The target is an RNA-binding S4 domain-containing protein from the Terrabacteria group.

Target sequence: MTDSPRIPPGTTLGQALKLGNVASTGGEAKVLVQSGEVLVNGEVETRRGRRLEAGDVVEVELAGERLEVG

Starting nanobody, numbered sequentially along the chain: EVQVVESGGGLVQPGGSLRLSCAASGFSSSGYIFLMGWYRQAPGNQHERVAIILSFGSTNYPDSVKGRFTISRDNAKNTGYLQMNSLKSEDTAVYYCAALIFEGYSGKYWGQGTQVTVSS

Here is the predicted structure of the unmutated complex.
Amino acid sequence: MTDSPRIPPGTTLGQALKLGNVASTGGEAKVLVQSGEVLVNGEVETRRGRRLEAGDVVEVELAGERLEVG
Amino acid sequence: EVQVVESGGGLVQPGGSLRLSCAASGFSSSGYIFLMGWYRQAPGNQHERVAIILSFGSTNYPDSVKGRFTISRDNAKNTGYLQMNSLKSEDTAVYYCAALIFEGYSGKYWGQGTQVTVSS
Repeated sequence: MTDSPRIPPGTTLGQALKLGNVASTGGEAKVLVQSGEVLVNGEVETRRGRRLEAGDVVEVELAGERLEVG
Repeated sequence: EVQVVESGGGLVQPGGSLRLSCAASGFSSSGYIFLMGWYRQAPGNQHERVAIILSFGSTNYPDSVKGRFTISRDNAKNTGYLQMNSLKSEDTAVYYCAALIFEGYSGKYWGQGTQVTVSS
């Protein structure tokens, strides 16, 4: 376990939001992603199943959250 | 029709306090507010997030208001609150509430804004 919300590569976007405590359930992650509020590398991503790669940055501007992969 | 309505703005002296309310209505009984947030914009400036609260109680604040502003929510009333203490002139802005609501379809809803003016 780490003291930061570093997201392992290969994690899906929905899983990353849960690991980062932006969502507590898959359903909440789905709502957040589908609302268009989640950016991956500066672009809106609406597929919560997108697998993340090392170096990716996930941002949720409405919630004020930034998650780094790798 | 889903509505989000802010109230509680006004004129206050530096060092004073205000409490803003954000009431959401018009969504089905099976719906819920996932995220409620407060955002502000002063003339000539960008929108700034000032507080969010999630359905499970998690909160987030920028450094500019941390320690002075507190967001809370009353799920029974579908209402969120922003307690603003130790107000400064730079807090002068229109404050907007936003809610992310799920009721069969996901949706983001904004209020029309409430003016907060901090001036002597």

All structures and outcomes here are computed predictions, and none has been tested experimentally.

## Variant 1: positions 35 and 56

Leu35 to Ile and Phe56 to Thr, placed in the starting design (the initial baseline), shifted predicted binding unfavorably. In CDR1, Ile35 kept contact with target Leu62 but lost Ala63. In CDR2, Phe56 had lain along the target loop from Asn21 to Ser24; the smaller threonine hydrogen-bonded to the Asn21 backbone but lost Val22. Despite some new contacts elsewhere, binder Tyr39 and Arg49 also let go of the target.

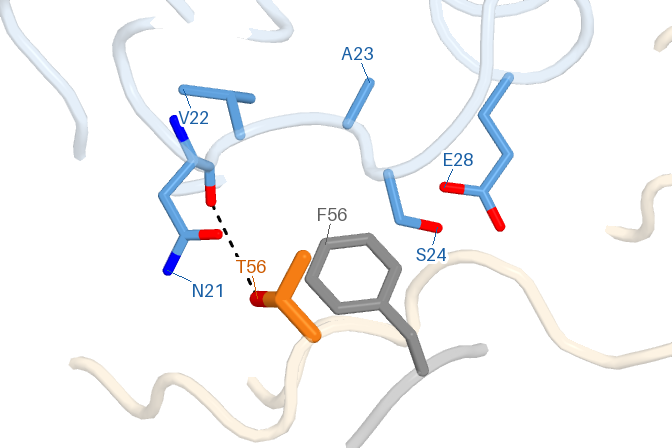
Phe56 to Thr beside target Asn21 to Ser24, with the old side chain gray, the new one orange and target residues blue. Throughout, dashed lines are the polar contacts of just the one model drawn; some don't hold up in repeat predictions, and the text doesn't count them.

## Variant 2: positions 106 and 108

Introducing Ser106 to Ile and Lys108 to Arg into CDR3 greatly decreased predicted affinity. Ser106 had grazed target Val31 and Ser35, while Lys108 had formed a salt bridge with target Glu37 and rested against Leu62. The variant could not be placed reliably on the target, leaving the cause unclear.

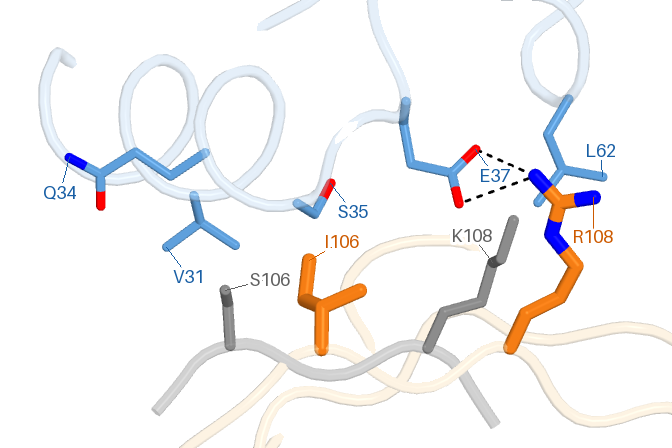
Ser106 to Ile and Lys108 to Arg near target Val31, Ser35, Glu37 and Leu62.

## Variant 3: positions 100 and 102

The model suggested that Leu100 to His with Phe102 to Met left affinity lower than before. In CDR3, Leu100 had brushed target Leu32 and Phe102 had packed against target Val31. The new pose was uncertain, but a polar ring and a flexible chain may suit these hydrophobic helix residues less well.

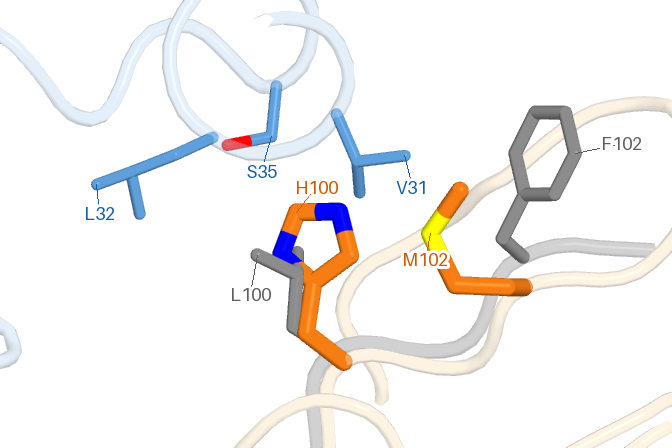
Leu100 to His and Phe102 to Met, overlaid on the earlier pose near target Val31, Leu32 and Ser35.

## Variant 4: positions 60 and 100

The variant with Asn60 to Pro and Leu100 to Val was predicted to be far less able to bind. Asn60 in CDR2 had hydrogen-bonded to target Glu65 and the Ala63 backbone. Proline cannot donate such bonds, and valine reaches less far than leucine. Either could have mattered, though no dependable pose emerged.

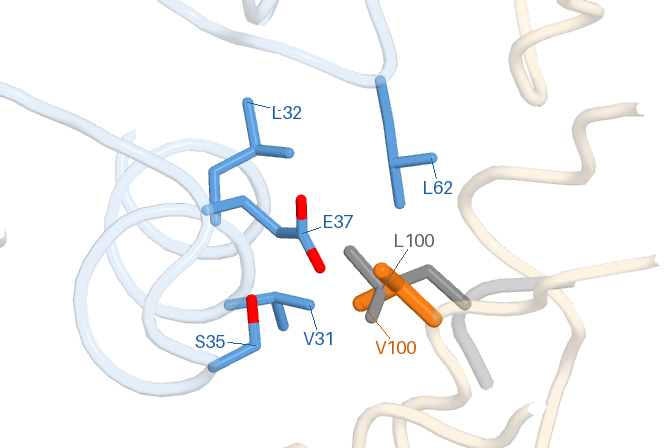
Leu100 to Val among target Leu32, Glu37 and Leu62.

## Variant 5: position 108

Lys108 to Arg, placed alone in the baseline, shifted predicted binding favorably. Arginine kept both the salt bridge to target Glu37 and the packing against Leu62, and its broad guanidinium group may pair better with the carboxylate. This implicated Ile106, alone or in combination, in the loss in variant 2. The Arg108 design became the baseline.

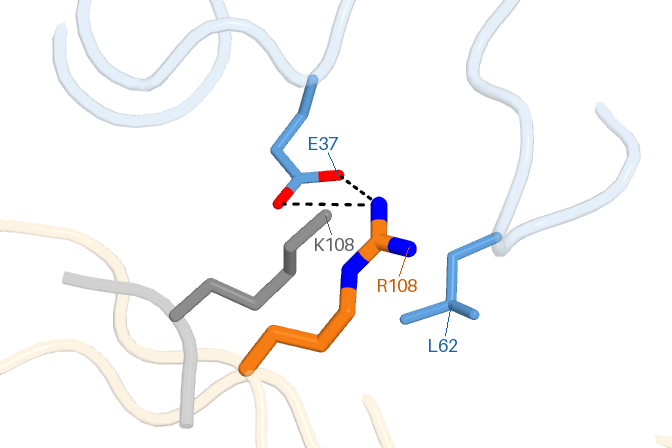
Lys108 to Arg beside target Glu37 and Leu62.

## Variant 6: position 34

Introducing Phe34 to His into CDR1 decreased predicted affinity. Phenylalanine had packed against target Glu28 and Leu32. Histidine kept Glu28 and hydrogen-bonded to the target Val22 backbone, but lost Leu32. Binder Leu54 also lost its contact with Val22, and binder Ser55 its bond to Glu28. The new bond apparently did not repay these losses.

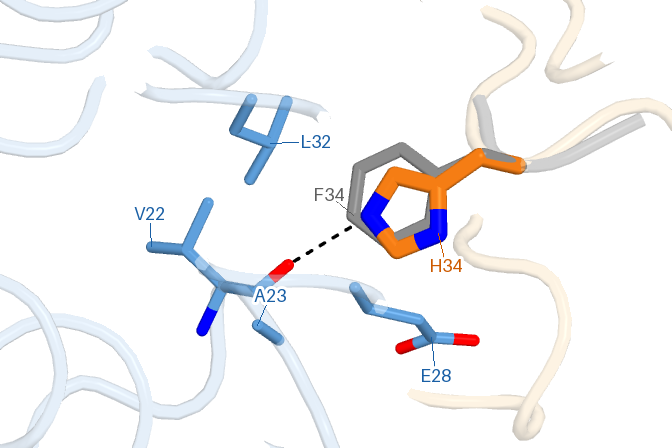
Phe34 to His near target Val22, Glu28 and Leu32.

## Variant 7: position 100

The model suggested that Leu100 to Lys left affinity much lower. In the Arg108 baseline, Leu100 packed against target Glu37 and Leu62. Although the nearby glutamate might seem to invite lysine, no credible complex formed. A charge beside target Leu62, with binder Arg108 already pairing with Glu37, may have been costly.

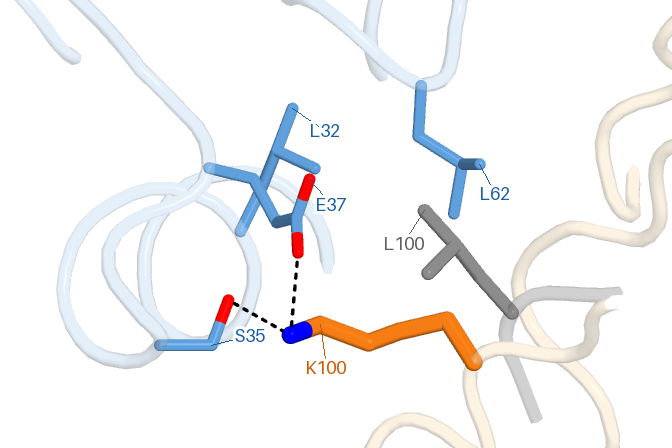
Leu100 to Lys near target Leu32, Glu37 and Leu62.

## Variant 8: position 108

The Arg108 to His variant was predicted to be less able to bind. Histidine still touched target Glu37, and both it and binder Ser106 hydrogen-bonded to that residue. However, the salt bridge and the contact with target Leu62 were gone, suggesting that this position benefits from length and positive charge.

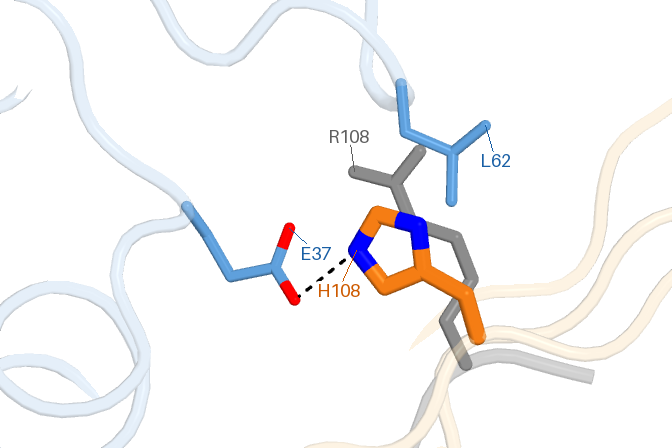
Arg108 to His beside target Glu37 and Leu62.

## Variant 9: positions 32 and 52

Tyr32 to Phe and Ile52 to Leu, placed in the baseline, shifted predicted binding sharply for the worse. Tyr32 in CDR1 had touched and hydrogen-bonded to target Glu28, and Ile52 in CDR2 had rested on target Ala63. Losing the hydroxyl or moving the branch point could be responsible, but the new pose was too uncertain to tell.

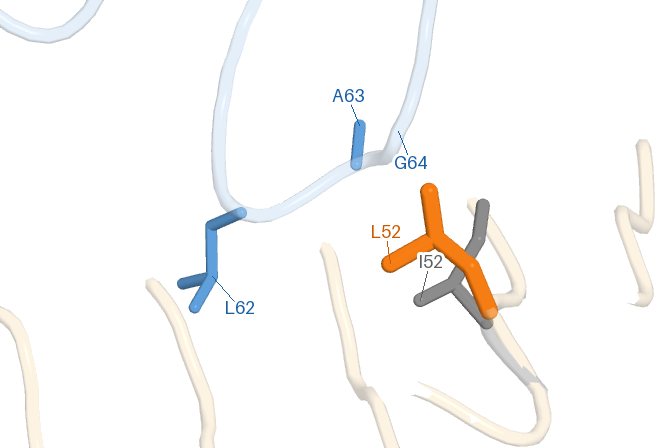
Ile52 to Leu, overlaid on the earlier pose near target Leu62, Ala63 and Gly64.

## Variant 10: position 60

Introducing Asn60 to His greatly decreased predicted affinity and left no reliable pose. In this baseline Asn60 only skimmed target Ala63, Gly64 and Glu65, so its contacts did not explain so large a loss. There may be too little room for a ring.

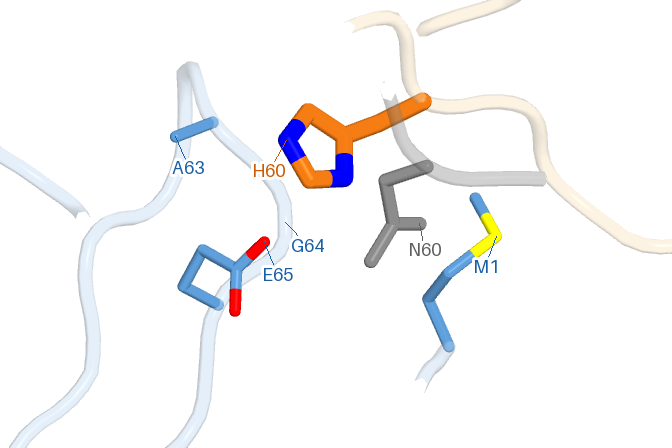
Asn60 to His beside target Ala63, Gly64 and Glu65.

## Variant 11: positions 34 and 56

The model suggested that Phe34 to Trp with Phe56 to Met left affinity lower. Tryptophan reached target Val22, Leu32 and Ala63 and hydrogen-bonded to Glu28, but methionine held only Ser24 of the target loop that Phe56 had covered. Binder Leu54 and Ser55 lost their contacts with Val22 and Glu28, and new hydrogen bonds from binder Asn60 and Ser106 evidently did not compensate.

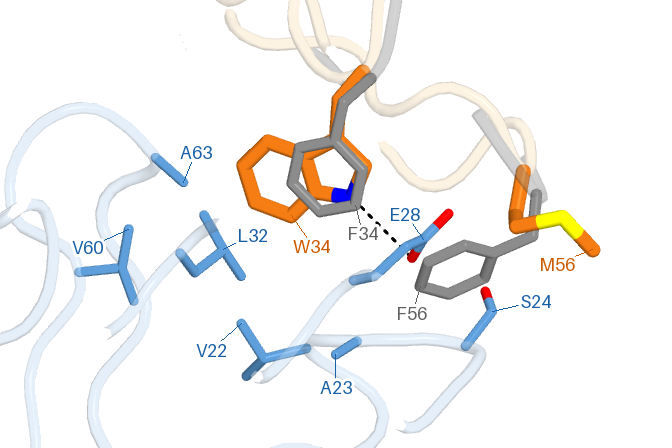
Phe34 to Trp and Phe56 to Met among target Val22, Ser24, Glu28, Leu32 and Ala63.

## Variant 12: positions 32 and 56

With Tyr32 to His and Phe56 to Tyr, the binder was predicted to be far less able to bind, and its placement was doubtful. Histidine may fall short of target Glu28, which Tyr32 had bonded to, or the added hydroxyl at 56 may fit poorly against the target loop.

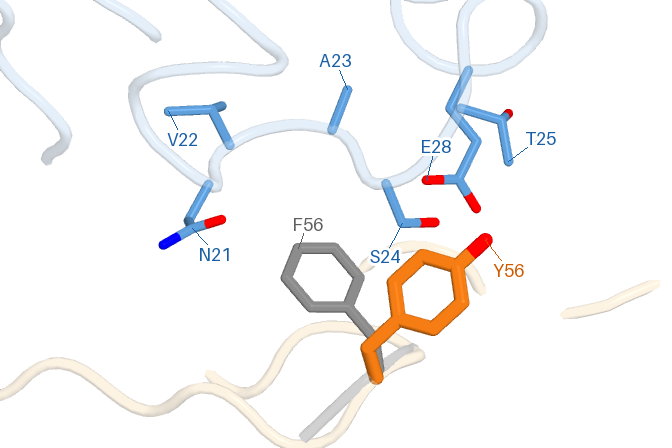
Phe56 to Tyr, overlaid on the earlier pose along target Asn21 to Thr25.

## Variant 13: positions 34 and 102

Phe34 to Lys and Phe102 to Leu together shifted predicted binding very unfavorably. Both rings had lain against target Glu28 and Leu32, with Phe102 also covering Val31. No trustworthy pose remained, plausibly because the helix lost much of its aromatic cover.

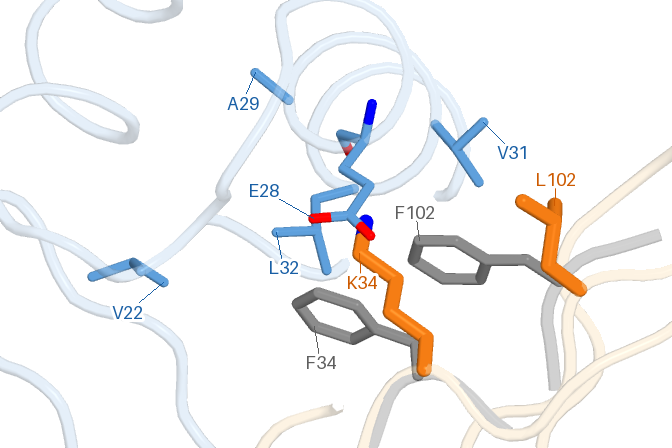
Phe34 to Lys and Phe102 to Leu, overlaid on the earlier pose near target Glu28, Val31 and Leu32.

## Variant 14: positions 56 and 102

Introducing Phe56 to Tyr and Phe102 to His greatly decreased predicted affinity. Both added polarity to packing rings, one on the target's Asn21 loop and the other on its helix. The new contacts could not be established. Tyr56 was shared with variant 12, making it a suspect, though neither variant isolated it.

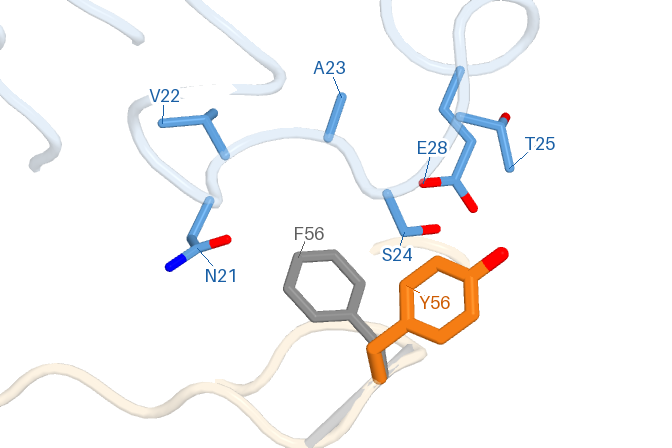
Phe56 to Tyr, superimposed on the earlier pose near target Asn21 to Thr25 and Glu28.

## Variant 15: positions 58 and 106

The model suggested that Ser58 to Asn with Ser106 to Ala left affinity higher. Ser58 in CDR2 had hardly reached target Asn21, whereas the longer asparagine hydrogen-bonded to its backbone. Position 106 bonded to target Ser35 through its own backbone, so alanine preserved that link. The added bond is a plausible cause, but neither mutation was tested alone. Both joined the baseline.

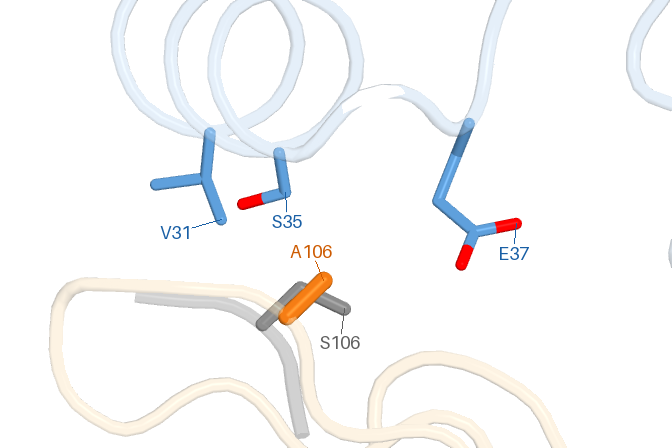
Ser106 to Ala near target Val31, Ser35 and Glu37.

## Variant 16: position 35

The Leu35 to Ile variant was predicted to be far less able to bind. Isoleucine still touched target Leu62 and Ala63, but binder Trp110, in the framework, lost its contact with Leu62. Branching nearer the backbone may have disturbed this hydrophobic cluster, though the contacts only partly explain the size of the drop.

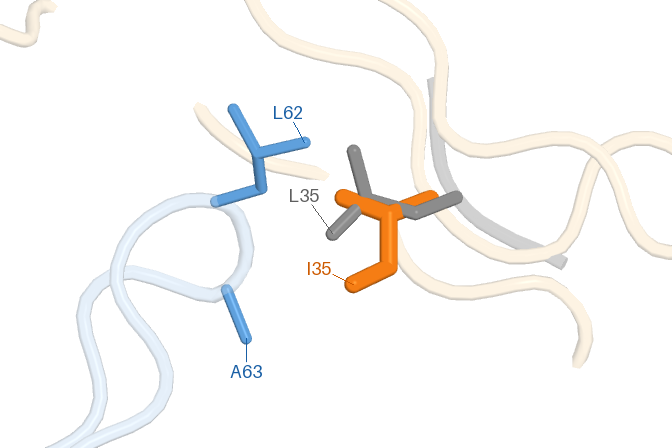
Leu35 to Ile beside target Leu62 and Ala63.

## Variant 17: position 34

Phe34 to His, placed in the updated baseline, shifted predicted binding unfavorably. As in variant 6, histidine traded packing against target Leu32 for a bond to the Val22 backbone, and binder Ser55 lost its bond to target Glu28.

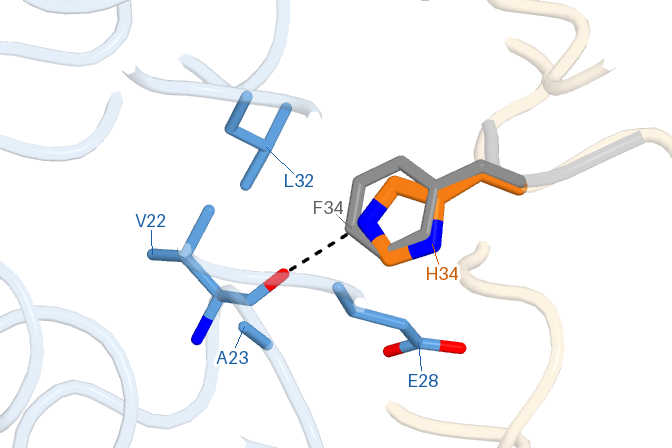
Phe34 to His among target Val22, Ala23, Glu28 and Leu32.

## Variant 18: position 34

Introducing Phe34 to Leu greatly decreased predicted affinity, with no convincing pose. Leucine is hydrophobic yet cost more than histidine, suggesting that a flat ring matters against target Glu28 and Leu32.

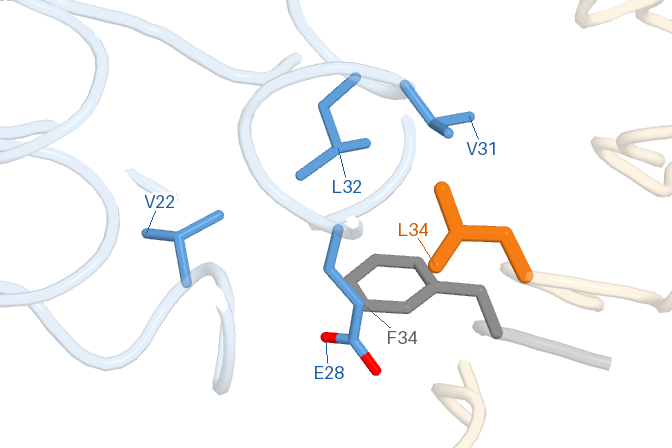
Phe34 to Leu near target Val22, Glu28, Val31 and Leu32.

## The final design and what the target favors

The best design was variant 15, carrying Ser58 to Asn, Ser106 to Ala and Lys108 to Arg. Its predicted binding was far better than the starting design's, and its interface was modelled with moderate confidence.

Final sequence: EVQVVESGGGLVQPGGSLRLSCAASGFSSSGYIFLMGWYRQAPGNQHERVAIILSFGNTNYPDSVKGRFTISRDNAKNTGYLQMNSLKSEDTAVYYCAALIFEGYAGRYWGQGTQVTVSS

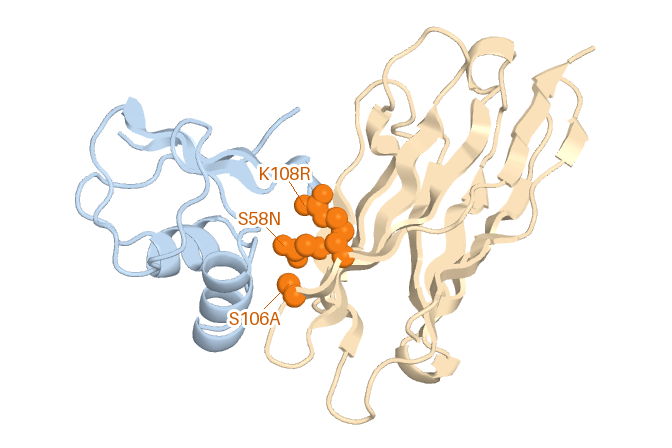
The final complex, with the target pale blue, the binder pale orange and side chains that differ from the start as orange spheres.

The predictions favored nonpolar aromatic rings at binder positions 34 and 102, against the target helix bearing Glu28, Val31 and Leu32, and at 56, along the target's Asn21 to Ser24 loop. Of these, only position 34 was mutated alone. Around target Leu62, they favored leucine at 35 and 100, accompanied by framework Tyr39 and Trp110.

Among polar contacts, they favored arginine at 108 for target Glu37, a compact asparagine at 60 near target Glu65, and Asn58 together with a small residue at 106. Binder Tyr32 and Ser55 supplied hydrogen bonds to target Glu28.

The predictions argued against isoleucine at 35, lysine at 100, histidine at 60 or 108, replacing Phe34, and probably bulk at 106. New hydrogen bonds generally did not pay when they came at the cost of existing packing or the salt bridge.